# Reading a nanobody's interface with a helix-turn-helix regulator

The surface this nanobody covers is a patch of leucines edged by lysine, aspartate and glutamate, spread over helices and an adjoining loop. It belongs to a helix-turn-helix transcriptional regulator from Bacillaceae.

Target sequence: MEIKKKLSEWKKGNPIKKFRKDKGLSQPDVASLLGVSTYTVQRWEDGSVNPSGDNGNKLNELIVGFDDEWKDWKKKRPTV

Starting nanobody: EVQLVESGGGLVQAGGSLRLSCVASGILVEEVVMAWYRQPPGNERDWVATIVGRLKKYADSVKGRFTVSRDNAKNTLYLQMNSLEPEDTATYYCWDKTNKIWGQGTLVTVSS

Predicted complex (target, then binder):
Amino acid sequence: MEIKKKLSEWKKGNPIKKFRKDKGLSQPDVASLLGVSTYTVQRWEDGSVNPSGDNGNKLNELIVGFDDEWKDWKKKRPTV
Amino acid sequence: EVQLVESGGGLVQAGGSLRLSCVASGILVEEVVMAWYRQPPGNERDWVATIVGRLKKYADSVKGRFTVSRDNAKNTLYLQMNSLEPEDTATYYCWDKTNKIWGQGTLVTVSS
Repeated sequence: MEIKKKLSEWKKGNPIKKFRKDKGLSQPDVASLLGVSTYTVQRWEDGSVNPSGDNGNKLNELIVGFDDEWKDWKKKRPTV
Repeated sequence: EVQLVESGGGLVQAGGSLRLSCVASGILVEEVVMAWYRQPPGNERDWVATIVGRLKKYADSVKGRFTVSRDNAKNTLYLQMNSLEPEDTATYYCWDKTNKIWGQGTLVTVSS
């Protein structure tokens, strides 16, 4: 299986993406709730940036168990 | 089917307080994104407040005066409105953003 397909499947499991789709929220909606840019939410959902500091705290308020879900998801990132 | 019923509106003097209620059926208020909007006479609906999980967000015009909350046992969303101003006069709507359902609205009139 090509690495592109594995990465695409992995991104579908992103805790922020799963939460917002379950709640009927767009990426701009999440950005507004957290006081960040939509670009920031996009980088969280593609795995290129980890939430940290105040944003990590807000995400734990928004998503029950966020820290554990994030760590579990990051560990499963496909490698070459 | 999701239904939202607002109540608690009325006439109040400037500086006064009101608590609005939104009773939900067909959903659990703690499981969806709930919001309050208001529509001033002759204007569009404006966002007031959102509650999701433990997170609460407010429009700048109401920060420090309004508080959104919910009572999960009663499946009810609340908006506590303090220090009311004539500019707060509007029909207030409960909004379930997850399911995209509006309530029917409750009128708040703030007299000077």

All structures and binding changes here come from a prediction model, not from the lab. Numbering runs sequentially along each chain rather than following an antibody scheme. Every swap is in the nanobody, and each mutant is built on and compared with the reference, meaning the best design so far.

## CDR1 and the CDR2 tip

Think of Val33Ser in CDR1, with Gly53Ile and Arg54His in CDR2, as a predicted downgrade to binding. In the reference, Val33 rests on target Lys23 and Leu25, Gly53 grazes target Glu61, and Arg54 hydrogen-bonds to the backbone of Asn60 and Glu61. The mutant cannot be placed reliably, so no single swap can be blamed.

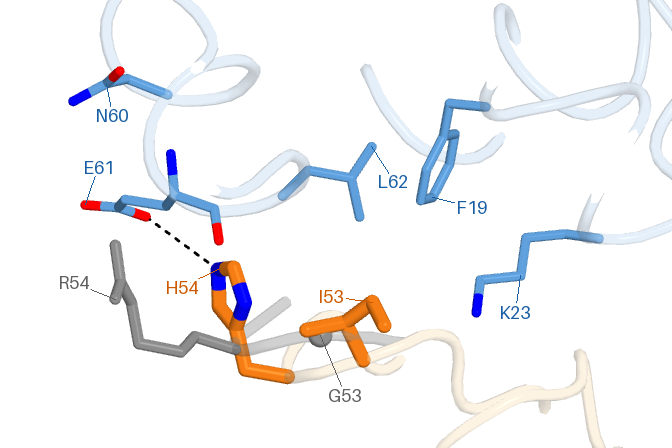
Arg54His and Gly53Ile near target Asn60, Glu61 and Leu62, with old side chains gray, new ones orange and target residues blue. The close-ups each come from a single predicted structure, whose polar contacts are dashed; only those that persist from model to model count as bonds in the text.

The predicted interaction between the target and the CDR1 mutant Leu28Ile is essentially unaffected. Neither side chain keeps a steady hold on the target, and the reference stays.

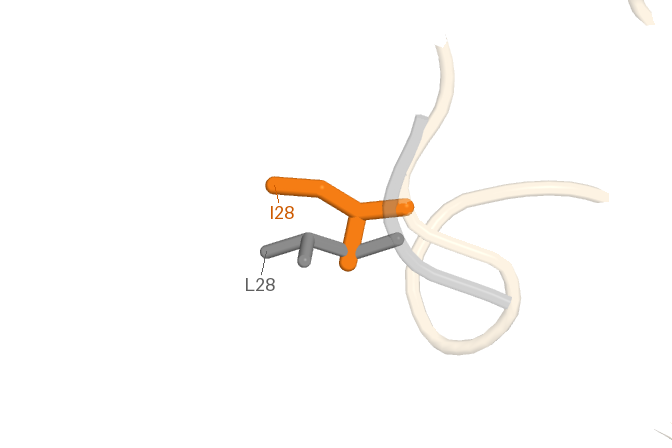
Leu28Ile, with no target residue close enough to draw.

By the model's reckoning, Gly53Tyr is a far stronger binder than the reference. Where glycine only brushed target Glu61, tyrosine lies against Glu61, Leu62, Ile63 and Val64. Covering this largely hydrophobic stretch apparently outweighs the nanobody's Val52 losing touch with target Leu33. This mutant becomes the reference.

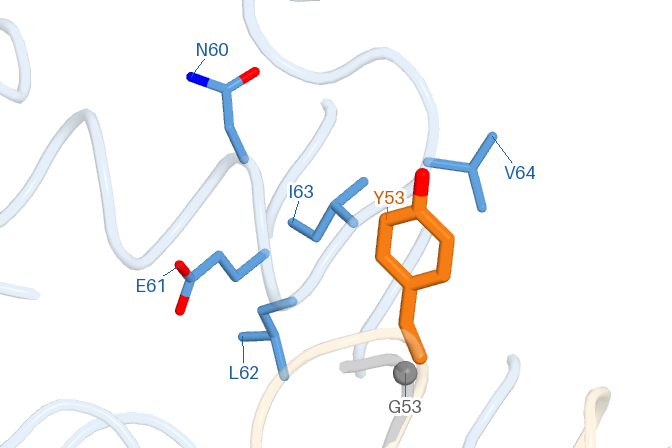
Gly53Tyr beside target Glu61, Leu62, Ile63 and Val64.

Looking at Glu31Asp in CDR1 with Tyr53Asp and Arg54Gly, the computed verdict is strongly unfavorable. The reference uses Glu31 for a backbone hydrogen bond with target Lys23, and Tyr53 and Arg54 to hold the Glu61 region. No dependable pose emerges, perhaps partly because the swaps strip away packing and add negative charge near target Glu61.

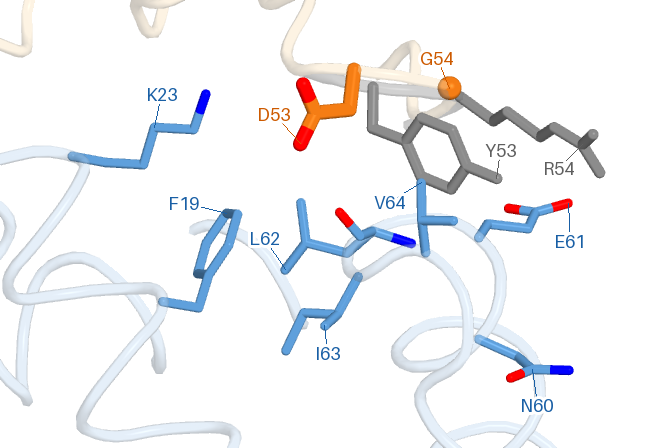
Tyr53Asp and Arg54Gly near target Glu61, Leu62 and Ile63.

Think of Glu31Asp, Tyr53Glu and the CDR3 swap Lys97Val as a large predicted downgrade. Asp31 keeps the backbone bond, while Glu53 turns toward target Phe19 and Leu62 and forms a salt bridge with Lys23. However, the tyrosine's reach to Ile63 and Val64 goes, as do Lys97's salt bridge to target Asp29 and Arg54's backbone bond with target Glu61. A new ion pair need not repay such losses.

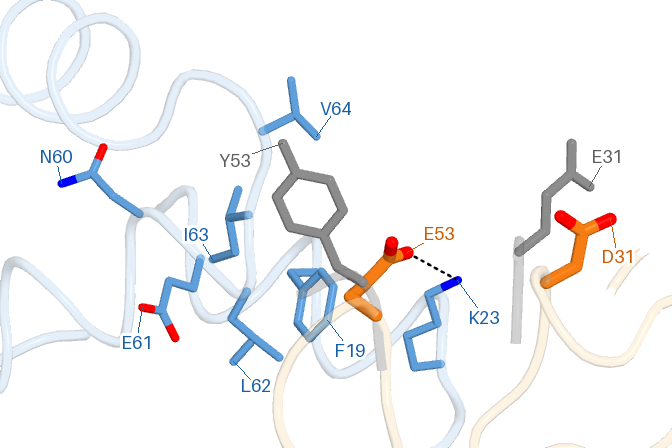
Tyr53Glu and Glu31Asp with target Phe19, Lys23 and Leu62.

The modelled interaction between the target and the Arg54Tyr mutant suffers badly. Arginine lay against target Glu61 and shared a backbone hydrogen bond with it, whereas tyrosine yields no trustworthy pose. A flexible, positive side chain probably suits this acidic neighbor better than a rigid ring.

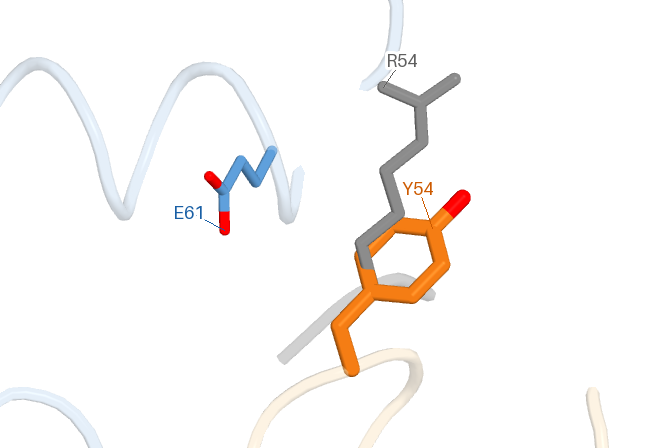
Arg54Tyr next to target Glu61.

By the model's reckoning, Val33Tyr with Tyr53Thr and Arg54Gln is a much weaker binder than the reference. These swaps disturb both the contact with target Lys23 and Leu25 and the hold on the Glu61 stretch. The pose is too uncertain to tell their effects apart.

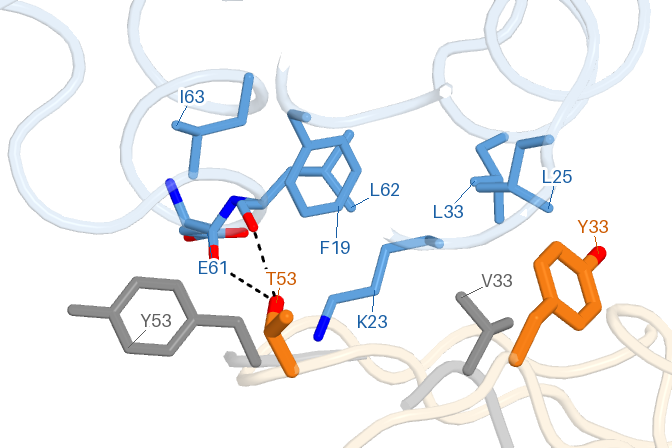
Tyr53Thr and Val33Tyr near target Lys23, Leu25 and Leu62.

## The contacts around target Lys23 and Asp29

Looking at Leu28Ile, Tyr53Gly and Lys97His together, the predicted verdict is heavily unfavorable. Ile28 still has no steady contact, and Gly53 merely skims target Glu61 and Leu62. His97 hydrogen-bonds to target Asp29 but lacks lysine's salt bridge and its packing on Leu25. Undoing the earlier tyrosine gain probably explains much of the drop.

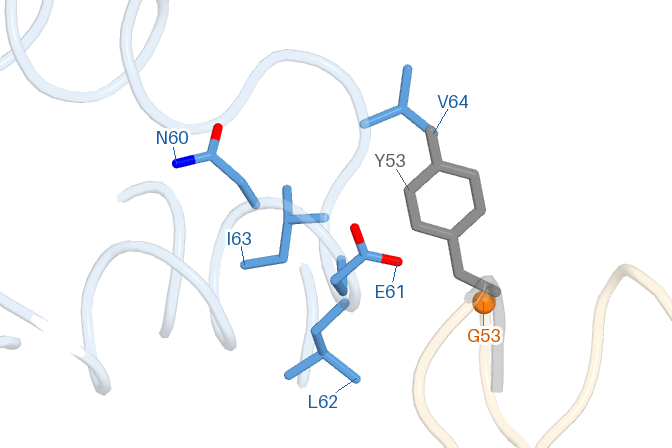
Tyr53Gly beside target Glu61, Leu62, Ile63 and Val64.

Think of Glu31Tyr as a major downgrade to predicted binding. Glu31's backbone bond with target Lys23 might seem indifferent to the side chain, yet the mutant has no reliable pose. Negative charge near that lysine, or the shape of CDR1, may matter, but the contacts don't settle it.

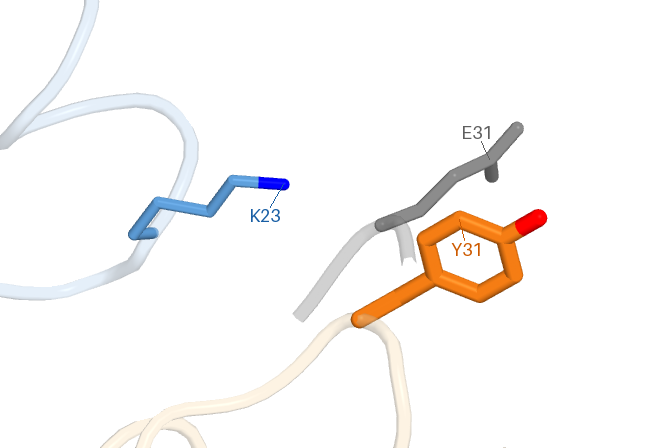
Glu31Tyr next to target Lys23.

The computed interaction between the target and the mutant carrying Val33Leu, Val52Ala and Tyr53Met suffers. The nanobody's new Leu33 trades target Lys23 for target Leu33, while Ala52 in CDR2 gives up valine's packing on target Phe19 and Leu62. Met53 reaches those two and Lys23, but leaves Ile63 and Val64. Despite small gains at nanobody positions 54 and 55, Thr50, Lys97 and Thr98 all lose contacts, suggesting that the whole fit shifts.

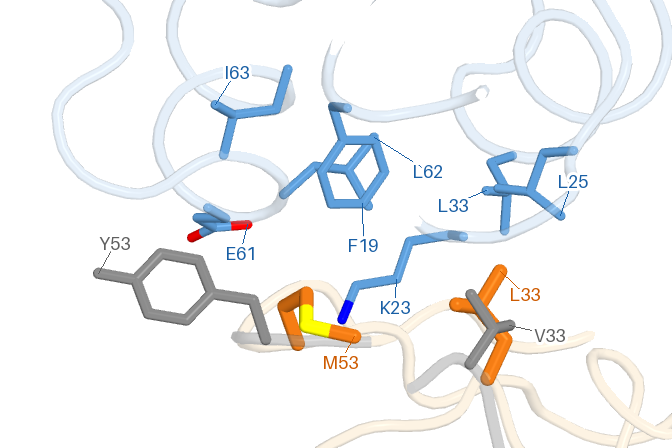
Tyr53Met and Val33Leu among target Phe19, Lys23, Leu25, Leu33 and Leu62.

By the model's reckoning, Tyr53Gln with Lys97Tyr and Thr98Ser binds far more weakly than the reference. Besides removing the ring at 53, this alters CDR3, where Lys97 pairs with target Asp29 and Thr98 hydrogen-bonds to the backbone of target Lys23. With no credible pose, the individual costs are unknown.

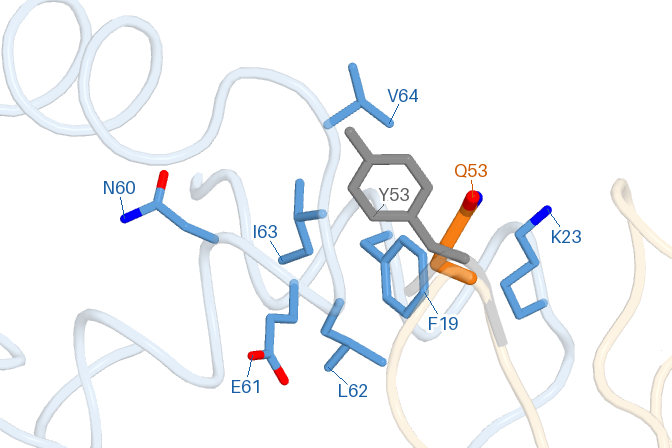
Tyr53Gln near target Glu61, Leu62, Ile63 and Val64.

Looking at Val33Ile, the predicted verdict is sharply unfavorable. Valine sits against target Lys23 and Leu25, and just one extra carbon leaves the model unable to place the nanobody with confidence. A tight fit is a plausible explanation, though no clash is demonstrated.

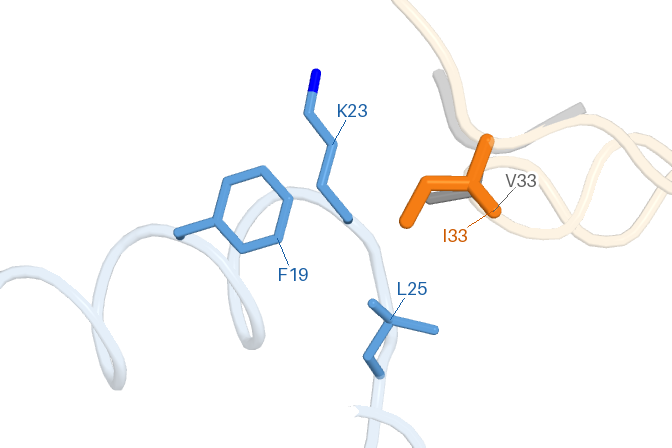
Val33Ile near target Phe19, Lys23 and Leu25.

## CDR2 across target Leu33 and Leu62

Think of the CDR2 swaps Thr50Ile, Tyr53Asn and Leu55Ile as a predicted upgrade. Ile50 meets target Leu33 as threonine did, but with a fully nonpolar side chain. Asn53 exchanges the ring's broad packing for a hydrogen bond to the backbone of target Leu62. Ile55 keeps leucine's packing on target Leu33, Glu61 and Leu62, without its backbone bond to Glu61. Elsewhere, Val52 regains target Leu33 and Lys97 loses some packing on target Asp29. The credit is shared, and all three swaps enter the reference.

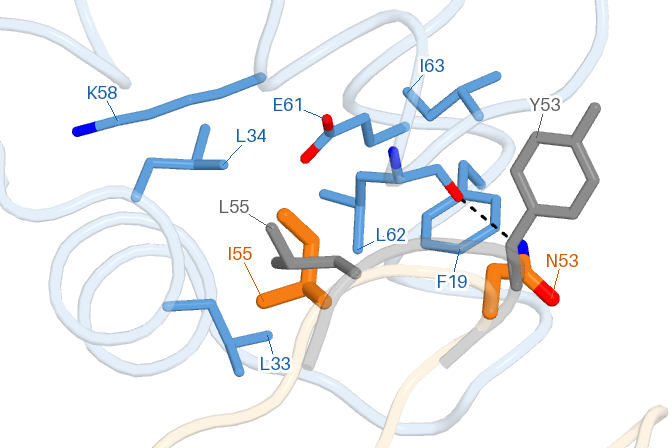
Tyr53Asn and Leu55Ile with target Leu33, Glu61 and Leu62.

The modelled interaction between the target and the mutant with Ile50Thr, Ile55Leu and Lys97Tyr suffers. The two reversions keep the same packing partners, although Val52 slips off target Leu33. Tyr97 only grazes target Gly24, abandoning Leu25 and the Asp29 salt bridge. That is a likely cause, but the reversions could contribute.

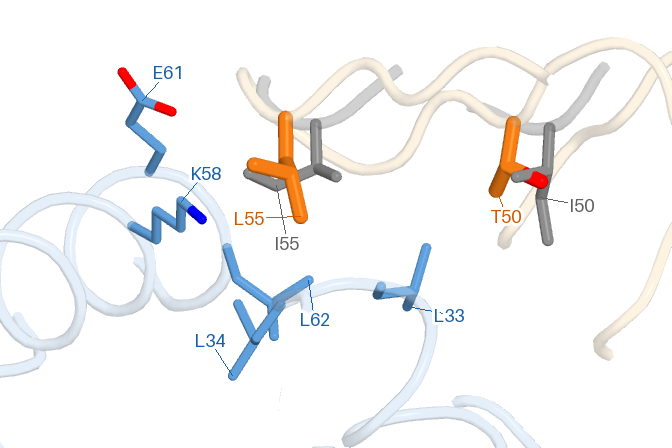
Ile55Leu and Ile50Thr near target Leu33, Glu61 and Leu62.

By the model's reckoning, Glu31Arg with Ile55Gln and Lys97Arg is a far weaker binder than the reference. It reverses a charge near target Lys23, puts a polar group where isoleucine met target Leu33 and Leu62, and enlarges the partner of target Asp29. Any of these could hurt, and no firm pose is available to decide.

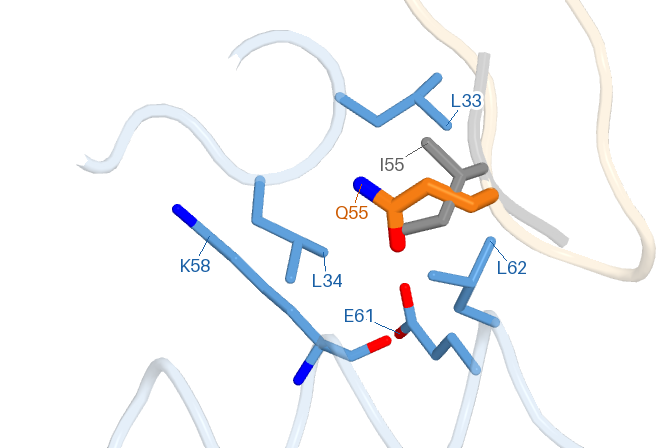
Ile55Gln near target Leu33, Glu61 and Leu62.

Looking at Arg54Lys, the computed verdict is neutral. Lysine preserves both the packing and the backbone bond with target Glu61, consistent with a long, positive side chain being enough here. The reference keeps arginine.

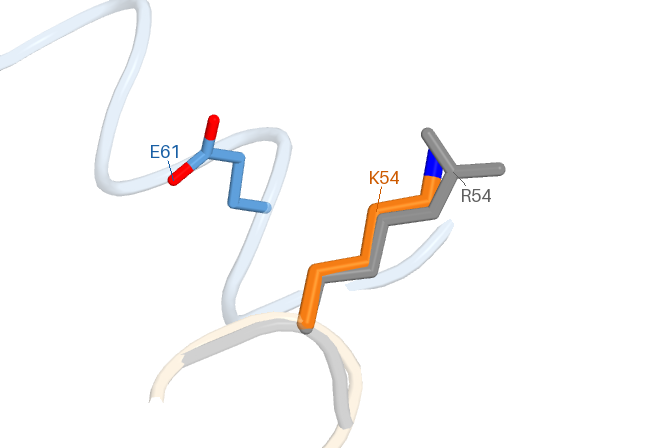
Arg54Lys next to target Glu61.

Think of Ile55Phe as an upgrade to predicted binding. The ring retains target Leu33, Glu61 and Leu62 and extends to Leu34 and Lys58, apparently filling a nonpolar space more completely. The backbone bond from position 55 to target Glu61 returns, along with Arg54's bond to target Asn60 and Lys97's packing on target Asp29, while Val52 loses target Leu33. This mutant becomes the reference.

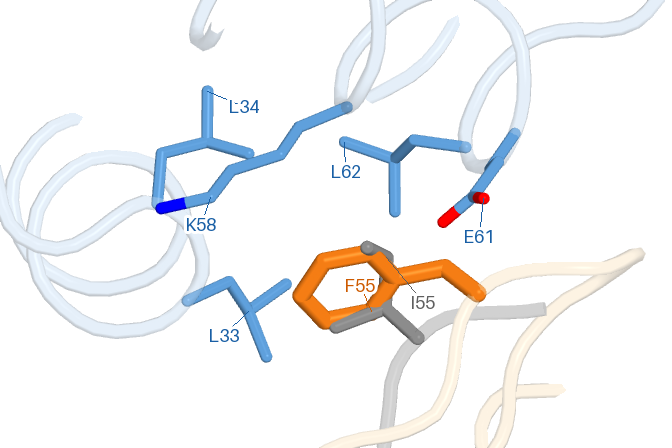
Ile55Phe among target Leu33, Leu34, Lys58, Glu61 and Leu62.

## What this target wants from a binder

The best design overall carries Thr50Ile, Gly53Asn and Leu55Phe relative to the start. It is predicted to bind far better, with a confidently modelled interface.

Final nanobody: EVQLVESGGGLVQAGGSLRLSCVASGILVEEVVMAWYRQPPGNERDWVAIIVNRFKKYADSVKGRFTVSRDNAKNTLYLQMNSLEPEDTATYYCWDKTNKIWGQGTLVTVSS

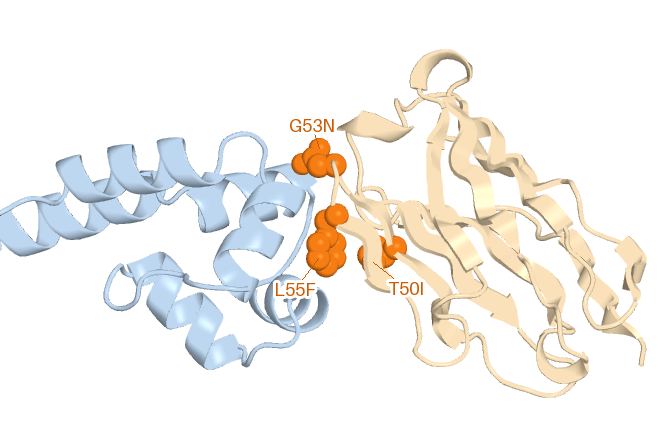
The final complex, with the target pale blue, the nanobody pale orange and side chains that differ from the start as orange spheres.

The predictions favor a CDR2 that covers the target's hydrophobic patch: Phe55 on Leu33, Leu34 and Leu62, supported by Ile50 on Leu33 and Val52 on Phe19 and Leu62. Position 53 does best engaging the target's Leu62 stretch, through tyrosine's packing or, alongside Ile50 and Ile55, asparagine's hydrogen bond. Position 54 suits arginine or lysine beside target Glu61, and the unchanged Lys57 bonds to the backbone of target Ser32.

Around target Lys23 and Asp29, the predictions favor keeping the nanobody's Glu31, Val33, Lys97 and Thr98, although the last two were only changed in combination with other swaps. The clearest things to avoid are tyrosine at 31 or 54 and even the small step up to isoleucine at 33, since each alone causes a large drop in predicted binding.